Tuning a minibinder against an MTS domain-containing protein

Target sequence: MDEDENLNILDVSEEACVFAISLAEKHSNNKWVFVLCLFYTKGSFTKYSIGKFDVIILNEVTHEISDMAIFFRKLKTLLNDDAPIVILSRPKNPPLPVPDCCLLLWRKLAPTREEILAAAKAQSFSAAVPVSVDRFDWEKILYSGCFPAVRNTIKCTEKEIRDYCNNISGKVTFEEKLNIFLLKNA

Starting binder sequence: MKREFLFEIPSDRYYELLRELIRSNFEVIAIFEDGRLYAYIYDEDSGRPVYIAELVDGKLYMYRLR

Folding the sequences together gives this model.
Amino acid sequence: MDEDENLNILDVSEEACVFAISLAEKHSNNKWVFVLCLFYTKGSFTKYSIGKFDVIILNEVTHEISDMAIFFRKLKTLLNDDAPIVILSRPKNPPLPVPDCCLLLWRKLAPTREEILAAAKAQSFSAAVPVSVDRFDWEKILYSGCFPAVRNTIKCTEKEIRDYCNNISGKVTFEEKLNIFLLKNA
Amino acid sequence: MKREFLFEIPSDRYYELLRELIRSNFEVIAIFEDGRLYAYIYDEDSGRPVYIAELVDGKLYMYRLR
């Protein structure tokens, strides 16, 4: 617990930046810097005097980056020696219980594991997390915008989400799958 | 660097103001450090911060930087 570091952390994530602020309060020994702008994938922020970081977190943003190799190179200018970039990305075919229109769009936008690895020399890992929530909580989670597949789908309206969740009996149960990539500044 | 106070708003408007700034093509760099939450608001063309916002005791304070 007290061995948690005094780390400088940069978080690049579209909607999670808003929610990650409350997590930063629980880990107050660290400095958290959040990029909050429409065009974060341009990397303009890398030219600002915002410091150097012990970790850069990319939470579900790879589907929005047109040239990952250039973007990663810009991010590396902000890293301390031996500091990683950590990329969190759902697979192209995620086991998410969401309306079909969301999954179709996600499959078009999301890069494969191989496409991410081709853009970066990285270690990659997979994690599986069991999820069980009641349908009313799941509906709120879908509305929150935490899933890019849901928030970016023009066809996934409030009615579509509500209708989808109303067809659920009791709890939503599934195994969330997440790809994790570690890019080192070396 | 000197800062000129502009306005304050209640904290329940904090996320709305930041999202409005983002929609106006400001680049917002939010910082949580030593239990404080503050943000530098950049004009992309100059590459320099033009505003700072701080969340203190349930209120958001906005300042112009000089």

The target is an MTS domain-containing protein from Strongyloidea, possibly just one domain of it, and the binder is a 66-residue minibinder. Every structure and binding outcome here is a computer prediction rather than a measurement.

The site centers on a target strand. The binder's second strand lies alongside it, making backbone hydrogen bonds to target Trp32, Phe34 and Leu36. The binder's helix rests against target Leu36 and Leu38, while other side chains reach a target loop carrying Ser44 and Tyr48. Each candidate makes substitutions in the running best binder, initially the starting design, and is compared with it.

Q: What do A30G in the second strand and E44V in a loop do?

A: Computed binding stays about level. Binder Gly30 loses alanine's packing against target Phe34 but keeps the backbone hydrogen bond, which needs no side chain. Binder Val44 gives up glutamate's hydrogen bond to target Ser44. Neither substitution is kept.

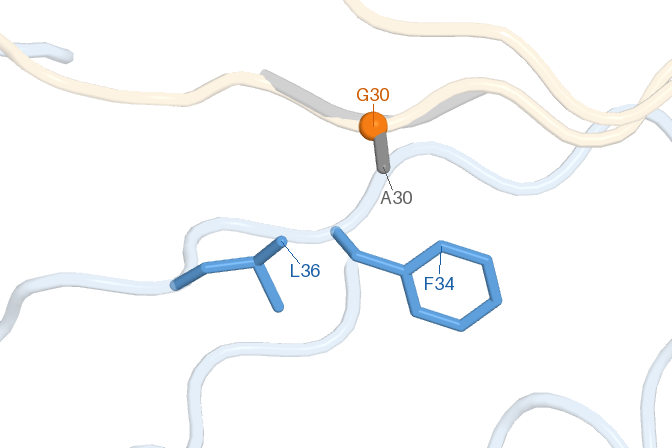
A30G near target Phe34 and Leu36, with the old side chain gray, the new residue orange and target residues blue. Throughout, dashed lines are the polar contacts of just the one model drawn; some don't hold up in repeat predictions, and the text doesn't count them.

Q: How about Y15F and I22V in the helix, together with A30V?

A: Expected binding is much the same, so the starting design stays. Binder Phe15 finds target Cys17, Val18 and Ile21, where tyrosine had no stable contact. Binder Val22 adds target Leu36 and Cys37, and binder Val30 keeps alanine's contacts. Meanwhile, binder Glu44 lets go of target Ser44.

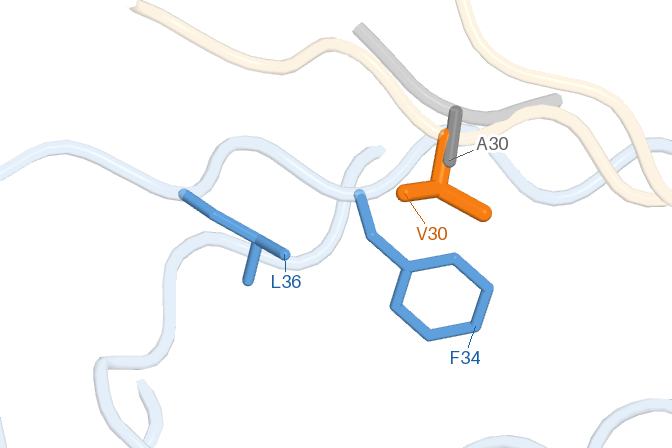
A30V beside target Phe34 and Leu36.

Q: What happens with V28L and E33Q, both in the second strand?

A: Computed binding goes down, and both are dropped. Binder Val28 normally pairs with and packs against target Leu36, while binder Glu33 touches target Lys31. The candidate cannot be placed reliably on the target, so its new contacts are unknown.

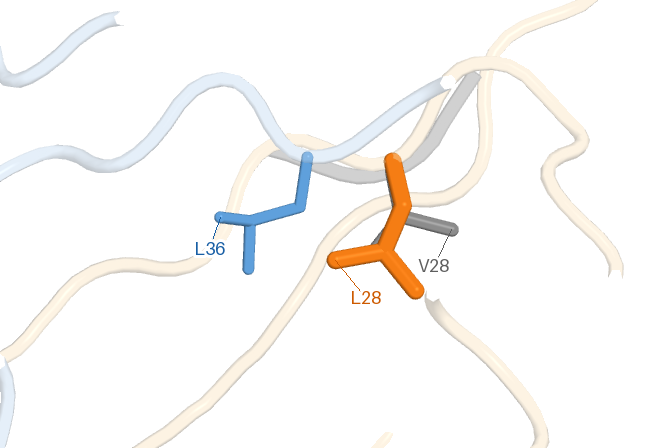
V28L beside target Leu36.

Q: What about L37S in the third strand and G47Q in the fourth?

A: There is no clear change in computed binding, and neither is kept. Binder Ser37 loses a faint contact with target Ile21, and binder Gln47 only grazes target Lys47 and Tyr48. Both positions appear peripheral in this design.

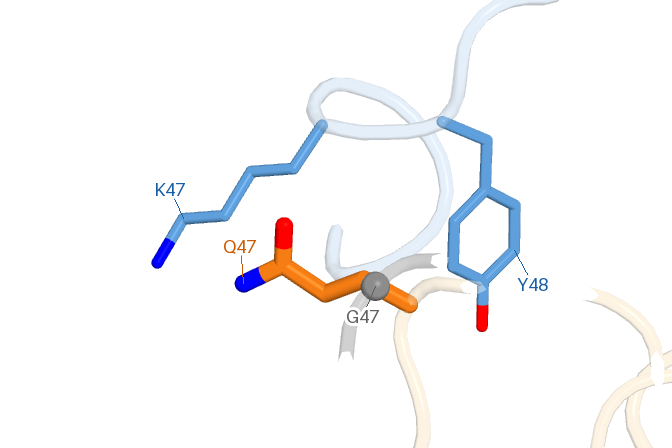
G47Q near target Lys47 and Tyr48.

Q: How does V28L fare alongside I31R, on the same strand?

A: This candidate is expected to be a weaker binder and is set aside. Binder Ile31 had lain against target Lys31 and Val33, but no trustworthy arrangement now emerges. The recurrence of V28L suggests that β-branched valine suits this strand position better, though the substitution is never tested alone.

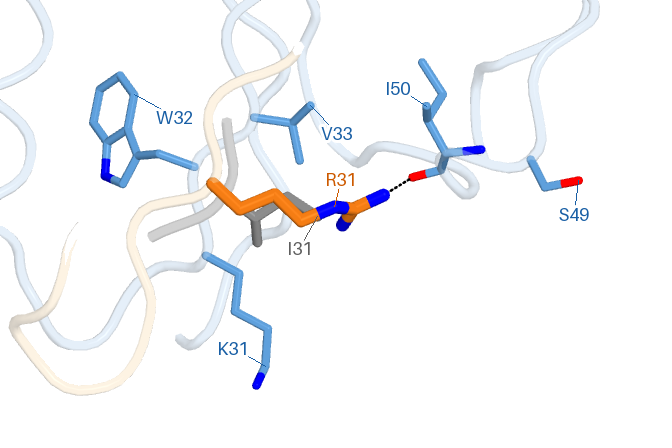
I31R among target Lys31, Trp32, Val33 and Ile50.

Q: What comes of I29L in the second strand, plus E44L?

A: Computed binding holds steady, leaving the running best unchanged. Binder Leu29 keeps isoleucine's contacts with target Val35 and Tyr48 and adds Val33 and Ile50. Binder Leu44 loses the hydrogen bond to target Ser44. The changes may cancel, or each may matter little.

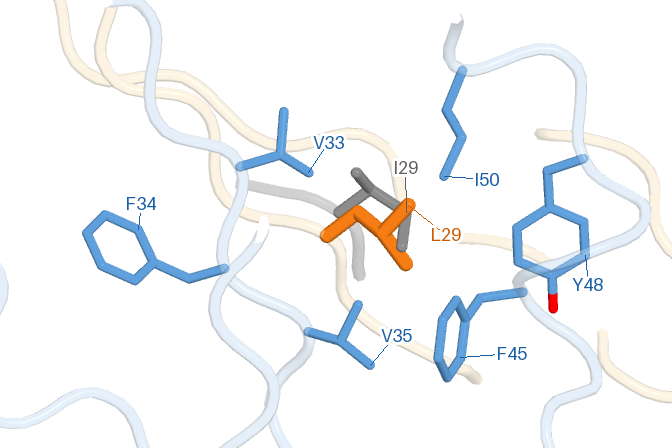
I29L among target Val33, Val35, Tyr48 and Ile50.

Q: And the helix substitutions Y15F and R23I?

A: The candidate is expected to bind about as well, and is not adopted. This time binder Phe15 merely brushes target Ala16, so its earlier packing seems to depend on context. Binder position 23 makes no lasting contact as either residue.

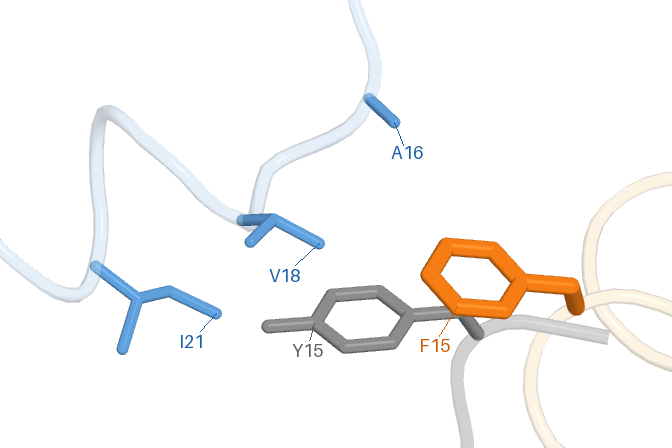
Y15F near target Ala16, Val18 and Ile21.

Q: What follows from combining I29W with E33Q?

A: Computed binding goes down sharply, with no dependable model of the complex, and both are discarded. Tryptophan may be too bulky for the space binder Ile29 fills beside target Val35 and Tyr48, where leucine was tolerated. However, E33Q appears in an earlier losing candidate and could also contribute.

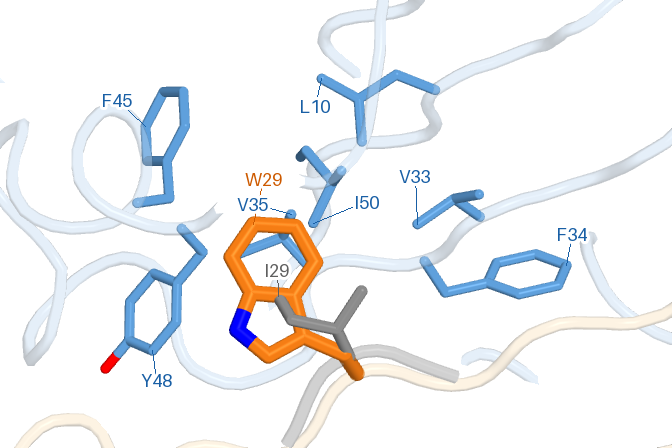
I29W among target Val33, Val35, Phe45 and Tyr48.

Q: What do L18W in the helix, A30L and fourth-strand I52R do together?

A: The result is expected to be a stronger binder and becomes the running best. Binder Leu30 retains its backbone bond and packing with target Phe34 and now reaches target Leu36, which binder Trp18 touches as leucine did. Binder Arg52 makes no stable contact. Fuller burial of the hydrophobic target strand is a plausible cause, but no substitution is isolated.

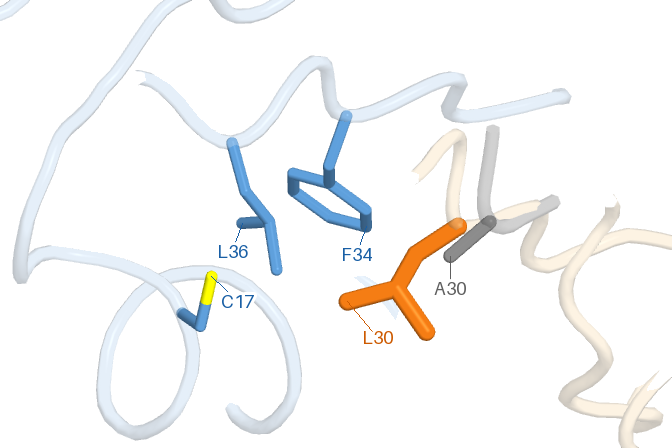
A30L beside target Cys17, Phe34 and Leu36.

Q: From there, what about L30M with third-strand Y42S?

A: Computed binding goes down, so neither carries forward. Binder Met30 trades target Leu36 for Ile21. Binder Ser42 loses tyrosine's packing against target Tyr48, and binder Glu27 also leaves that ring for target Ser44 and Phe45. Uncovering the ring may be the cost.

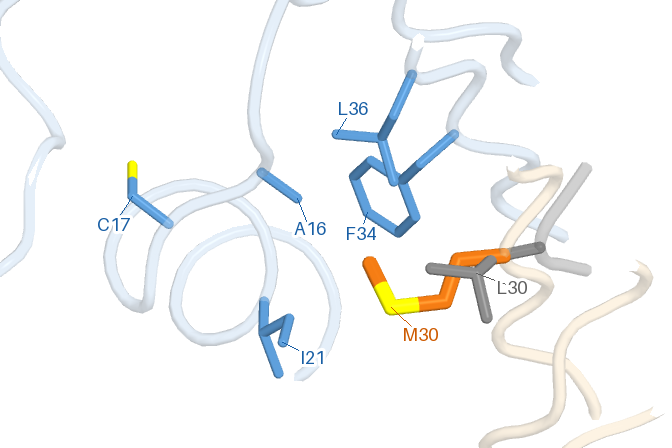
L30M among target Ile21, Phe34 and Leu36.

Q: How do second-strand E27D, Y42L and E44S fare?

A: They are expected to make a weaker binder and are dropped. Binder Asp27 still hydrogen-bonds to target Tyr48, and binder Leu42 still touches it, but binder position 44 loses its bond to target Ser44. Since earlier candidates tolerated that loss, leucine may be a poor stand-in for an aromatic ring, or aspartate may fit less well.

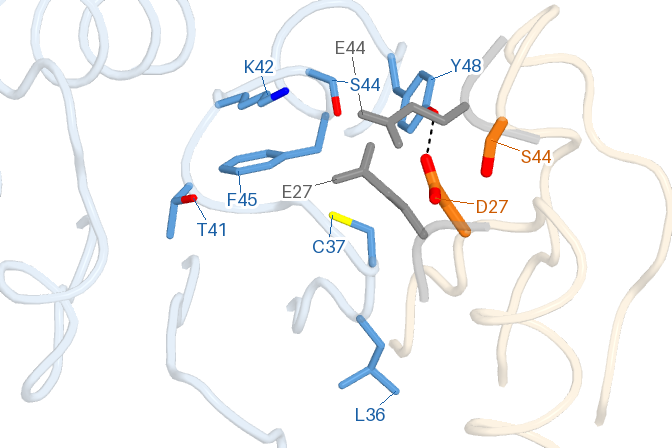
E27D and E44S near target Cys37, Ser44 and Tyr48.

Q: What happens with V28F and F32L in the second strand?

A: Computed binding falls a long way, and the running best stands. Binder Phe32 had rested against target Ala24, Glu25 and Ser28, but the candidate has no reliable placement to compare. Suspicion again falls on replacing binder Val28, where a large ring could disturb strand pairing.

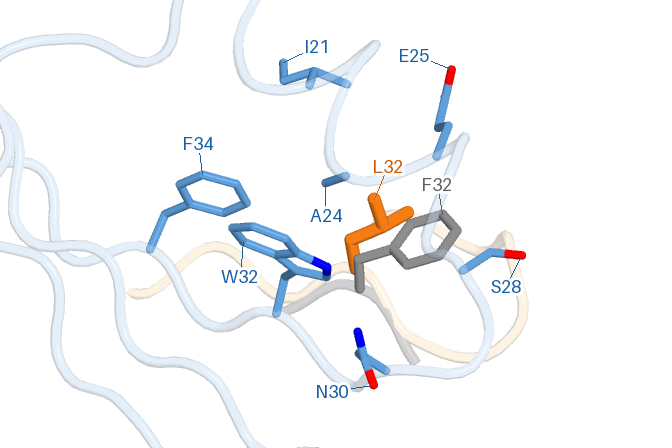
F32L near target Ala24, Glu25, Ser28 and Trp32.

Q: What about W18Y paired with Y42V?

A: A weaker binder is expected, and the pair is rejected. The substitutions alter the side chains covering target Leu36 and Tyr48, respectively. The modelled complex is too uncertain to show which matters.

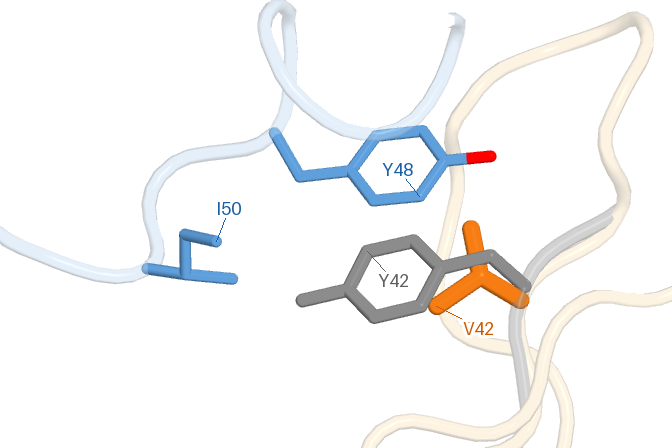
Y42V near target Tyr48 and Ile50.

Q: What do F32I and the nearby loop substitution D34N bring?

A: Computed binding goes up, and both join the running best. Binder Ile32 keeps the backbone bond to target Trp32 and packs against Ile21, Ala24 and Glu25 on the target helix. Binder Asn34 forms a backbone hydrogen bond with target Ser28, which aspartate hardly reached. Together they may seat this end of the strand more snugly.

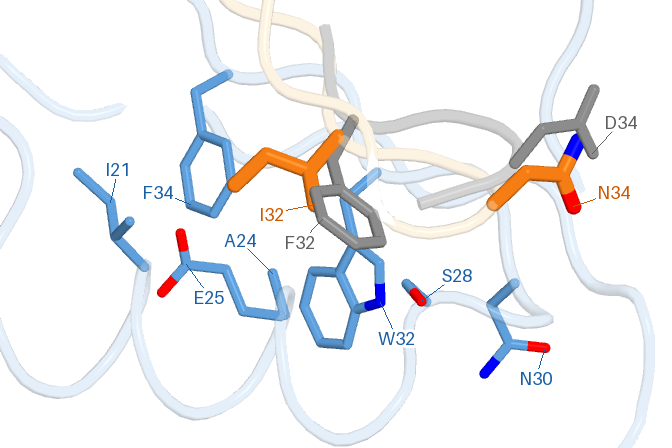
F32I and D34N near target Ile21, Glu25, Ser28 and Trp32.

Q: How does the design respond to E27V and L37F?

A: It is expected to be a stronger binder, and both are kept. Binder Val27 loses the hydrogen bond to target Tyr48 but still packs against that ring and target Cys37. Binder Phe37, like leucine, only skims target Ile21 and Glu25. These contacts do not readily explain the gain, though valine's preference for strands could help.

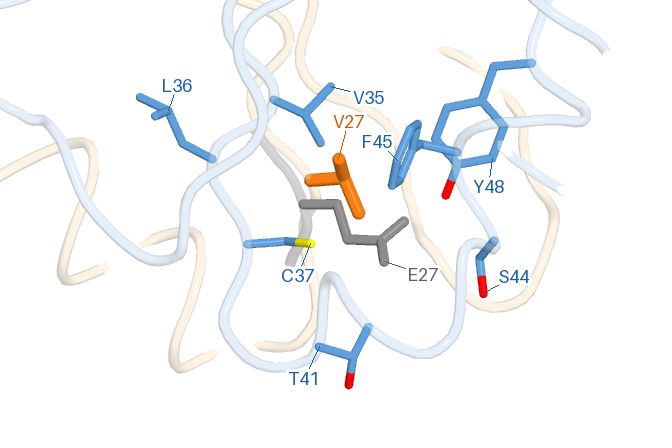
E27V among target Val35, Cys37 and Tyr48.

Q: What results from Y15W, E44G and G47M?

A: Computed binding is essentially unchanged, and none is kept. Binder Trp15 shifts from target Val18 to Glu15, Ala16 and Leu36, and binder Met47 settles against target Lys47 and Tyr48. Binder Gly44 exchanges a salt bridge with target Lys42 and a hydrogen bond to target Ser44 for a backbone bond to target Tyr48. Gains and losses may balance.

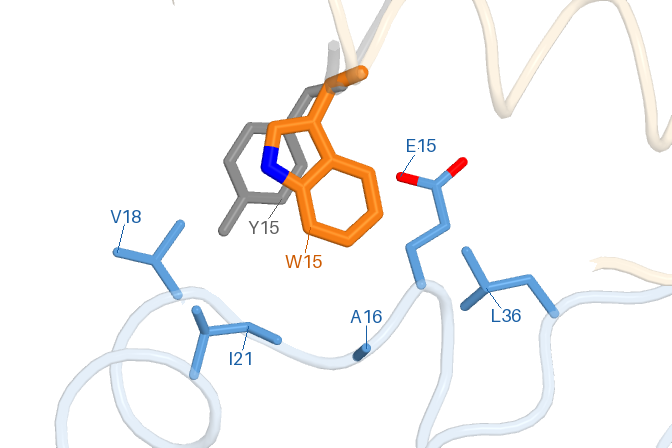
Y15W near target Glu15, Ala16, Val18 and Leu36.

Q: What about Y14R and I22V in the helix, with I9V and L60F in the first and fifth strands?

A: Computed binding goes up, making this the running best. Binder Arg14 forms a salt bridge with target Glu25, whereas tyrosine only grazed target Ile21. Binder Val22 adds target Leu38, and binder Arg23 now pairs with target Glu15. Binder Val9 and Phe60 have no lasting target contacts. Charge pairing is a reasonable explanation, although the substitutions cannot be separated.

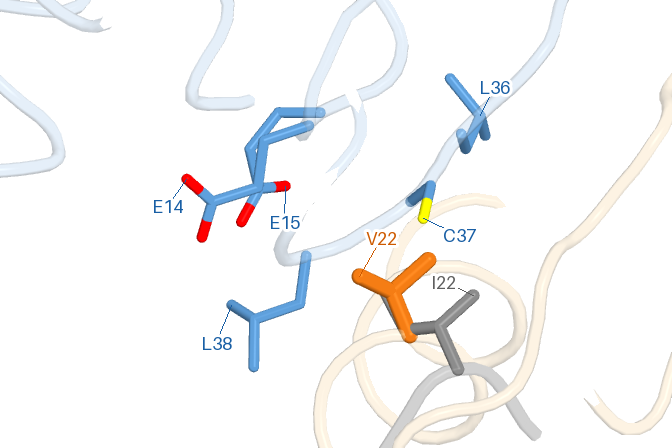
I22V beside target Leu36, Cys37 and Leu38.

That candidate is the overall best and is expected to be a far stronger binder than the start, with a confidently predicted interface. It carries I9V, Y14R, L18W, I22V, E27V, A30L, F32I, D34N, L37F, I52R and L60F.

Final binder sequence: MKREFLFEVPSDRRYELWRELVRSNFVVILIIENGRFYAYIYDEDSGRPVYRAELVDGKFYMYRLR

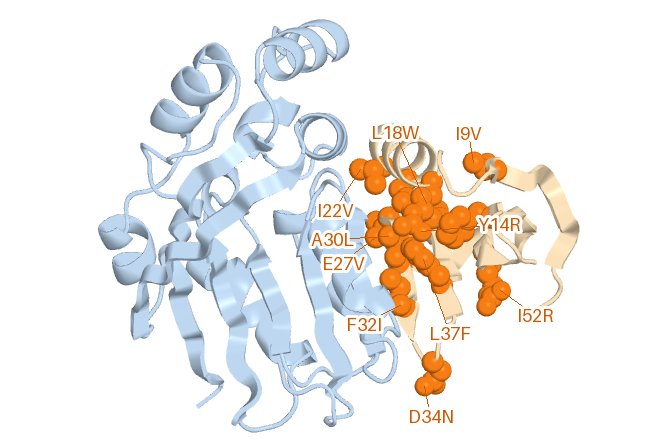
The final complex, with the target pale blue, the binder pale orange and side chains that differ from the start as orange spheres.

The predictions favor a binder strand that pairs with the target's backbone through binder positions 28, 30 and 32, extended by a backbone bond from binder Asn34. They favor aliphatic side chains along it: valine at 27 and 28, isoleucine or leucine at 29, leucine at 30 and isoleucine at 32. Around that strand, binder Trp18 and Val22 cover target Leu36, binder Tyr42 meets target Tyr48, and binder arginines at 14, 19 and 23 complement target Glu25 and Glu15. Binder positions 15, 44 and 47 seem more forgiving.

The predictions argue against enlarging binder Val28, putting tryptophan at 29 or replacing binder Tyr42, and they cast doubt on I31R and E33Q. Each of those warnings is an inference from candidates carrying more than one substitution.